A minibinder against the DAC domain of Clostridium botulinum DisA

The starting design is a 64-residue minibinder that lays two helices across the DAC domain of the DNA integrity scanning protein DisA from Clostridium botulinum. All structures and effects described here come from comparing computed models, not from measurement.

Target sequence: DKELMNILKIMAPGTPLREGLENILRAKTGGLLILGDSDQILKLVDGGFKINSEYSPSYVYELAKMDGSIVLSSDLKKILCANAQLIPDSSIPTFETGTRHRTADRVAKQTGAIVIAISQRRNIITVYKGGIKYVLRDS

Starting design: MTKEEERQALIRKIKRQIRKLRKVIARIQERAGGGPDQAFKQFVINLKEEVAISLARLARVEAQ

Backbone model:
Amino acid sequence: DKELMNILKIMAPGTPLREGLENILRAKTGGLLILGDSDQILKLVDGGFKINSEYSPSYVYELAKMDGSIVLSSDLKKILCANAQLIPDSSIPTFETGTRHRTADRVAKQTGAIVIAISQRRNIITVYKGGIKYVLRDS
Amino acid sequence: MTKEEERQALIRKIKRQIRKLRKVIARIQERAGGGPDQAFKQFVINLKEEVAISLARLARVEAQ
Repeated sequence: DKELMNILKIMAPGTPLREGLENILRAKTGGLLILGDSDQILKLVDGGFKINSEYSPSYVYELAKMDGSIVLSSDLKKILCANAQLIPDSSIPTFETGTRHRTADRVAKQTGAIVIAISQRRNIITVYKGGIKYVLRDS
Repeated sequence: MTKEEERQALIRKIKRQIRKLRKVIARIQERAGGGPDQAFKQFVINLKEEVAISLARLARVEAQ
């Protein structure tokens, strides 16, 4: 459908976003990223470091090593913050079992934003948007 | 948890965050090859500013 095609476009192999996600996967540190800078998103962000730098796949590779989440601007051109905690409404249901993936699912449902969870154990990238879940595997 | 216990927990958290950010800075600068471009220079500046901000916050919490 239209929602899926938009997600696949921004995450297509060769895009700067996809390169960053693959770098984090190779680092085996895990990751949690949210795409967007609306007020609804920013009010869920607690703590961390205000990076406010140009996006680069190598920067997110290193920043993801600090745990917590990385917030990218809506146009995907800037890294807004890193090492931040995302605090969604805990009453939002989720079928996910791990804390990172539960948080990602809830935030995506609450805000409508694209949220990406990277699992070092399973070596997969999972994309959440509004209750929709897509699993991306190493190509 | 008492106010003092909360304060000490916050101090430990801030120290841990600073340590992690300093490691990121070290790794990024170690991996820089020849003359880095302006975006890279600005990125490092921004990270170092966040260390300074975090150190100031730590000092304020310690003084409470």

On the binder's first helix, Gln17, Lys20, Leu21 and Val24 cover target Phe49 and Met66, while Arg27 and Arg31 form salt bridges with target Glu62. On the second, Phe43 sits among target Ile51, Ser53, Tyr59 and Leu63, and binder Asn46 and Glu50 hydrogen-bond to the target backbone from Lys50 to Asn52. Each mutant is made from the best design so far, the incumbent, and compared with it.

The first mutant has histidine in place of Ile18 and tyrosine in place of both Leu21 and Phe40. Ile18 has no lasting contact, Leu21 rests on target Phe49 and Met66, and binder Phe40 leans on target Tyr59. Together these changes sharply decrease predicted affinity. The mutant cannot be placed reliably on the target, so no contact explains the loss and no single mutation can be blamed.

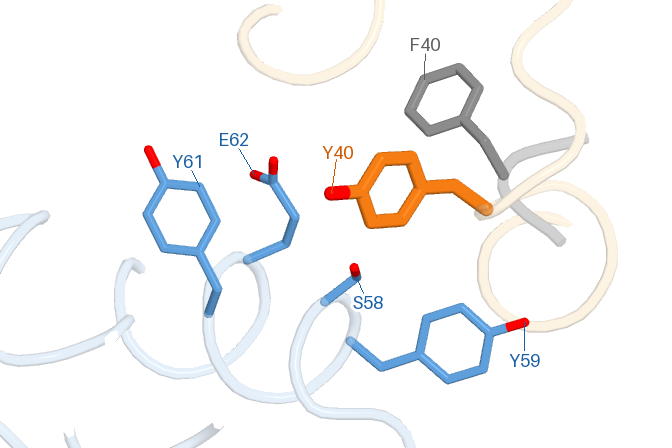
Tyrosine (orange) in place of binder Phe40 (gray), with target Ser58, Tyr59, Tyr61 and Glu62 (blue) and the old binder overlaid on the new pose. Only one of the repeated predictions is pictured each time, with dashes for its possible hydrogen bonds; some don't hold up in repeat predictions, and the text doesn't count them.

The next has isoleucine in place of Glu50, which lies against target Phe49 and Lys50 and hydrogen-bonds to the latter's backbone. In terms of predicted binding, this makes the design far inferior to the incumbent. Isoleucine meets target Phe49 and Ile51, but the backbone bond disappears, as does the one from binder Asn46 to target Ile51. Nonpolar contact seems a poor substitute for a polar partner along this backbone.

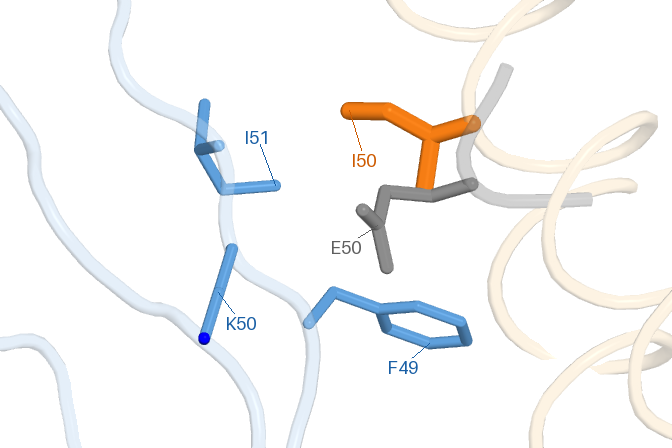
Isoleucine in place of binder Glu50, with target Phe49, Lys50 and Ile51.

Glutamine then goes in place of Lys20, which rests on target Met66 and forms a salt bridge with target Asp67. Against the incumbent, this is predicted to give a better binder, and the mutation is carried forward. Glutamine stays on Met66 and hydrogen-bonds to both the side chain and backbone of Asp67, while binder Arg16 takes over the salt bridge. The likely benefit is added hydrogen bonding without giving up charge pairing.

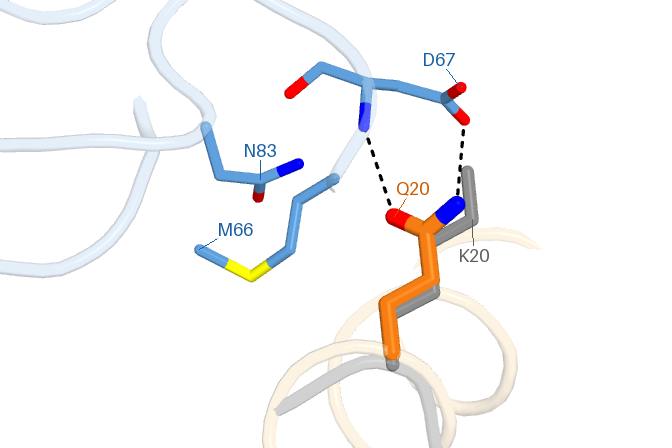
Glutamine in place of binder Lys20, with target Met66, Asp67 and Asn83.

The fourth mutant has alanine in place of Gln17 and Ser54, and glutamine in place of Glu50. Gln17 touches target Phe49 and bonds to target Asn83, Ser54 grazes Phe49, and Glu50 holds the target backbone. These changes leave predicted affinity about the same, and the incumbent stays. Ala17 still touches Phe49 and Gln50 keeps the backbone bond, suggesting that neither the Asn83 bond nor the charge at binder position 50 is essential.

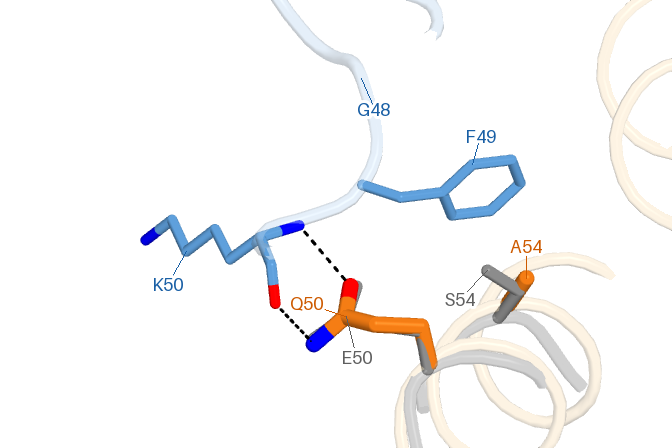
Glutamine in place of binder Glu50 and alanine in place of Ser54, with target Gly48, Phe49 and Lys50.

Next come glycine in place of Gln17, valine in place of Ile18, arginine in place of Gln38 and glutamine in place of Glu50. Gln17 and Glu50 sit as before, Ile18 skims target Phe49, and Gln38 has no regular partner. In modelled binding, the mutant is on par with the incumbent and is set aside. Gly17 gives up most of its contact and binder Asn46 loses its bond to target Ser53, but binder Lys13 reaches target Asp46 and Gln85, which may compensate.

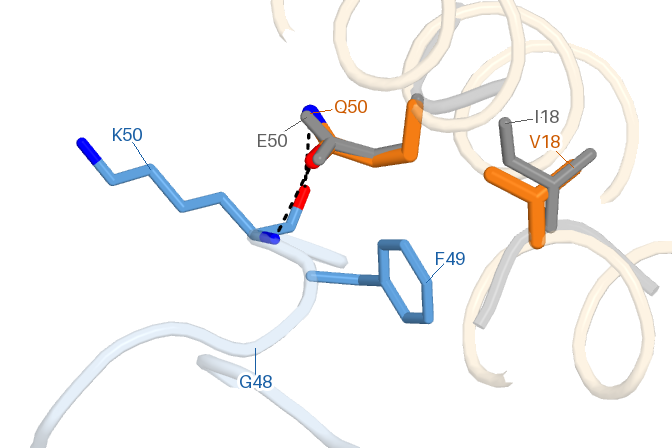
Glutamine in place of binder Glu50 and valine in place of Ile18, with target Gly48, Phe49 and Lys50.

The sixth mutant combines glycine in place of Gln17, serine in place of Asp37 and Ile45, and aspartate in place of Phe40. Of the old residues, only Gln17, at target Phe49 and Asn83, and Phe40, at target Tyr59, make lasting contact. The result is predicted to be a slightly better binder and becomes the incumbent. Asp40 hydrogen-bonds to Tyr59 through side chain and backbone, the backbone of binder Ala39 joins in, and binder Ile28 settles against the tyrosine. These gains may just outweigh the bonds that binder Gln20 and Glu50 lose to the target backbone, though the credit belongs to the whole set.

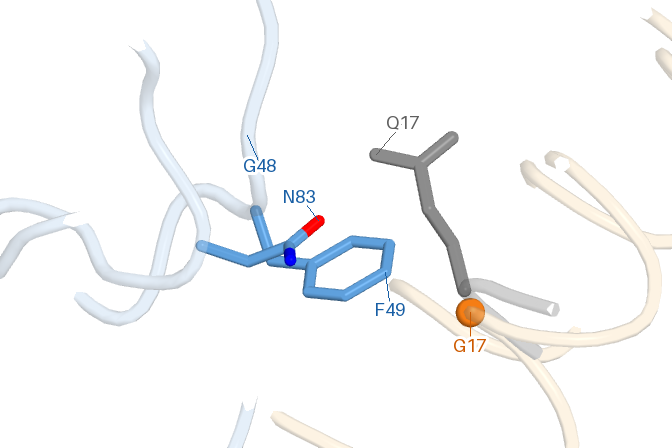
Glycine in place of binder Gln17, with target Gly48, Phe49 and Asn83.

The seventh has methionine in place of Gln20, valine in place of Leu47 and phenylalanine in place of Ser54. The old residues respectively engage target Met66 and Asp67, rest on target Ile51, and brush target Phe49. The changes do not appreciably alter predicted affinity and are not kept. Met20 and Phe54 both lie against Phe49, but the bond to Asp67 goes, along with the salt bridges of binder Arg16 and Arg27. Nonpolar gains appear to balance polar losses.

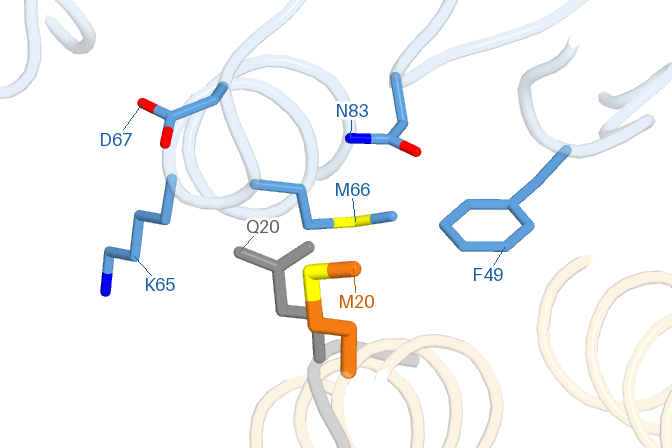
Methionine in place of binder Gln20, with target Phe49, Lys65, Met66, Asp67 and Asn83.

Another mutant has alanine in place of Lys3, arginine in place of Gln38, threonine in place of Gln42 and lysine in place of Arg57. Of these, only Gln42 reaches the target, grazing its Ser53. Binding is expected to be on par with the incumbent, which remains. The new side chains are just as peripheral, which probably explains the indifference.

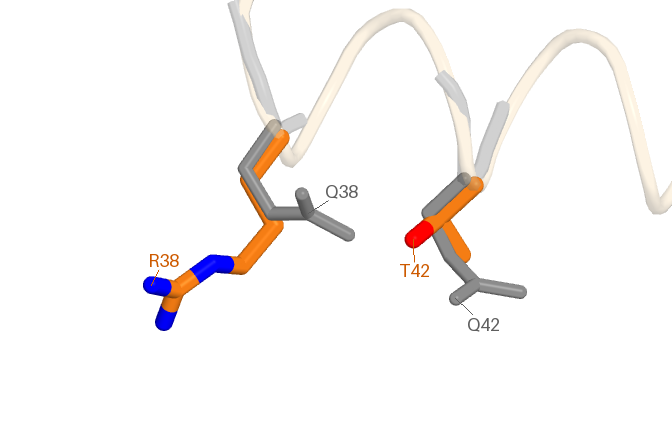
Threonine in place of binder Gln42 and arginine in place of Gln38, with no target residue near enough to draw.

The ninth has asparagine in place of Arg16, phenylalanine in place of Gln20 and Leu21, and aspartate in place of Phe43. Between them, the first three old residues hold target Asp67, Met66 and Phe49, while Phe43 nestles among target Ile51, Tyr59 and Leu63. This is predicted to leave a far poorer binder than the incumbent, with no dependable placement on the target. A charge in the nonpolar site of Phe43 is a plausible cause, but the mutations cannot be separated.

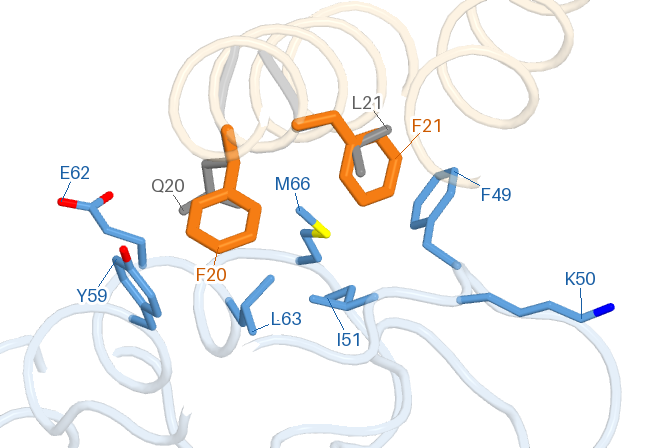
Phenylalanine in place of binder Gln20 and Leu21, with the old binder overlaid on the new pose and target residues including Phe49, Ile51, Tyr59 and Met66.

Glutamine in place of Glu50 is then tried alone, in an incumbent whose glutamate simply lies against target Phe49 and Lys50. Predicted affinity is essentially unaltered, and glutamate stays. Glutamine keeps those contacts and restores the backbone bond, while binder Gln20 loses its bond to target Asp67. Set beside the isoleucine result, this suggests that polarity matters here more than charge.

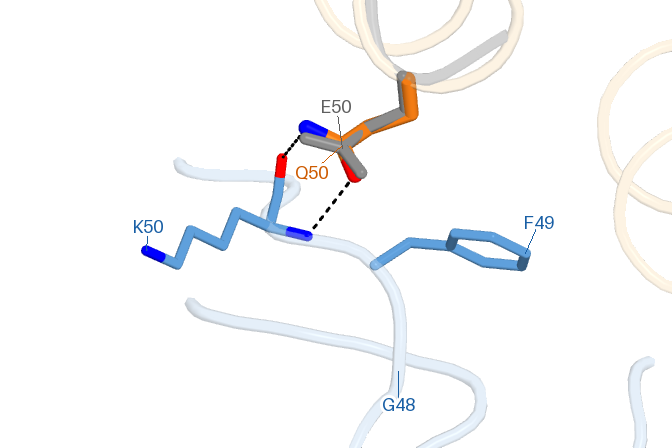
Glutamine in place of binder Glu50, with target Gly48, Phe49 and Lys50.

The eleventh mutant has aspartate in place of Gly17, leucine in place of Arg31 and methionine in place of Phe43. Gly17 skims target Phe49, Arg31 pairs with target Glu62, and Phe43 fills its nonpolar site. In predicted binding, the mutant is far inferior to the incumbent. No trustworthy binding arrangement emerges, so the cause is uncertain; losing the aromatic ring and putting a charge near Phe49 are both candidates.

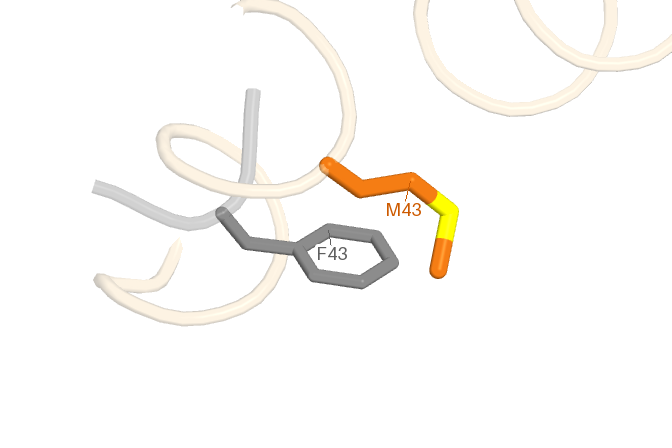
Methionine in place of binder Phe43, with the old binder overlaid on the new pose and no target residue near enough to draw.

Next are valine in place of Ile18, threonine in place of Gln42 and serine in place of Leu47. Ile18 has no consistent contact, Gln42 brushes target Ser53, and Leu47 rests on target Ile51. The mutant is predicted to be a better binder and becomes the incumbent. The new side chains hardly meet the target, but binder Lys13 bonds to target Gln85, binder Gln20 regains the backbone of target Asp67, and binder Val24 reaches target Leu63. Smaller side chains may let the helices settle differently, though their own contacts do not explain the gain.

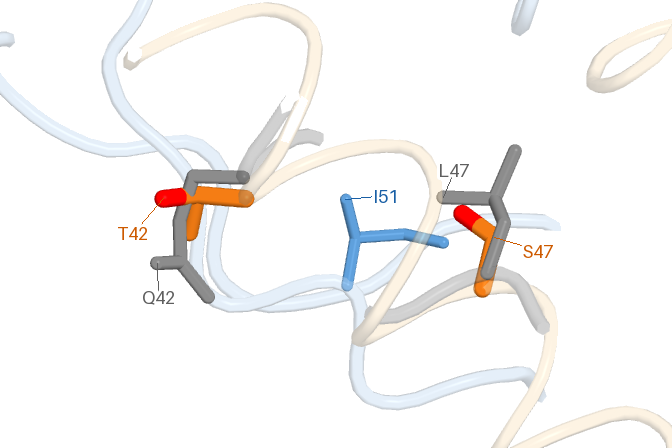
Serine in place of binder Leu47 and threonine in place of Gln42, with target Ile51.

The thirteenth has glutamine in place of Lys13, tyrosine in place of Leu21 and valine in place of Asp40. Lys13 bonds to target Gln85, Leu21 covers target Phe49 and Met66, and binder Asp40 bonds to target Tyr59. These changes decrease predicted affinity and are dropped. Tyr21 adds contact with target Ile51, but Gln13 merely rests on Gln85, and binder positions 39 and 40 lose their bonds to Tyr59. The extra packing probably fails to repay the lost hydrogen bonds.

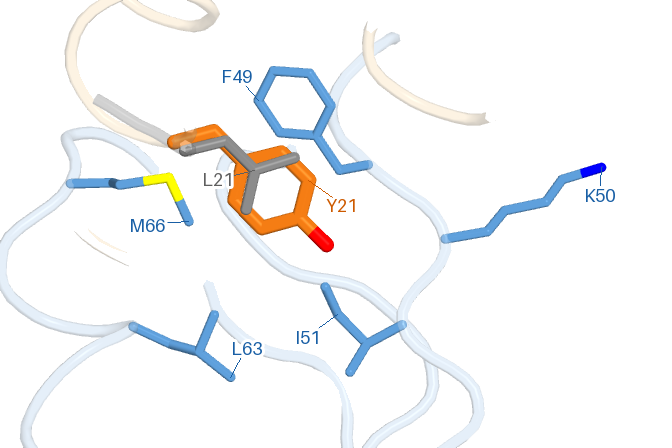
Tyrosine in place of binder Leu21, with target Phe49, Lys50, Ile51, Leu63 and Met66.

The fourteenth has alanine in place of Lys3, leucine in place of Arg31, glutamine in place of Glu50 and glycine in place of Ser54. Lys3 has no steady partner, Arg31 pairs with target Glu62, Glu50 holds target Phe49 and Lys50, and binder Ser54 grazes Phe49. Modelled binding is on par with the incumbent, which stays. Leu31 gives up the salt bridge, while Gln50 preserves the glutamate's contacts. Arg31 therefore looks dispensable, which points to position 17 or 43 as the trouble in the eleventh mutant.

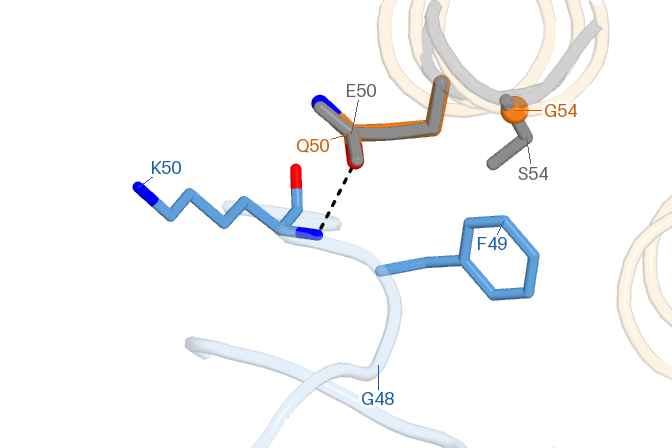
Glutamine in place of binder Glu50 and glycine in place of Ser54, with target Gly48, Phe49 and Lys50.

The best design overall is the twelfth mutant, predicted to bind far better than the start, with a confidently modelled interface. It differs from the start by Gly17, Val18, Gln20, Ser37, Asp40, Thr42, Ser45 and Ser47.

Final design: MTKEEERQALIRKIKRGVRQLRKVIARIQERAGGGPSQADKTFVSNSKEEVAISLARLARVEAQ

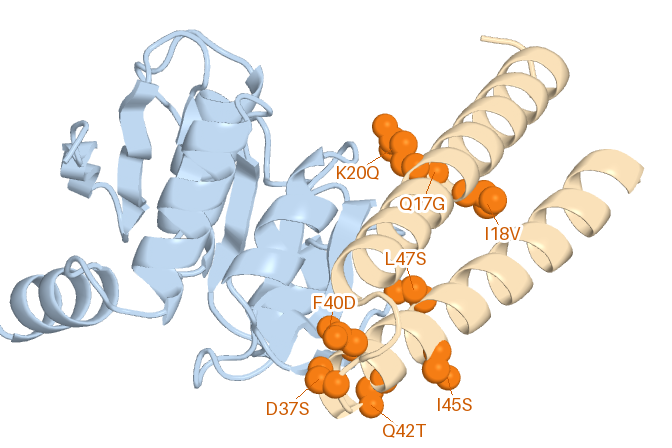
The final complex, with the target pale blue, the binder pale orange and the side chains that differ from the start as orange spheres.

The predictions favor a nonpolar center bordered by hydrogen bonds. Binder Leu21 and Val24 cover the target's Phe49 and Met66 patch, and binder Phe43 sits among target Ile51, Tyr59 and Leu63. Around them, the best design has glutamine at 20 and arginine at 16 for target Asp67, aspartate at 40 for target Tyr59, and asparagine at 46 and glutamate at 50 for the target backbone, where glutamine serves about as well as glutamate. Binder Arg27 and Arg31 pair with target Glu62, though Arg31 appears replaceable, and small residues are tolerated at 17 and 47. The clearest thing to avoid is a nonpolar residue such as isoleucine at 50. The predictions also disfavor aromatic residues at 21 and the replacement of Phe43, although both were tried only alongside other mutations.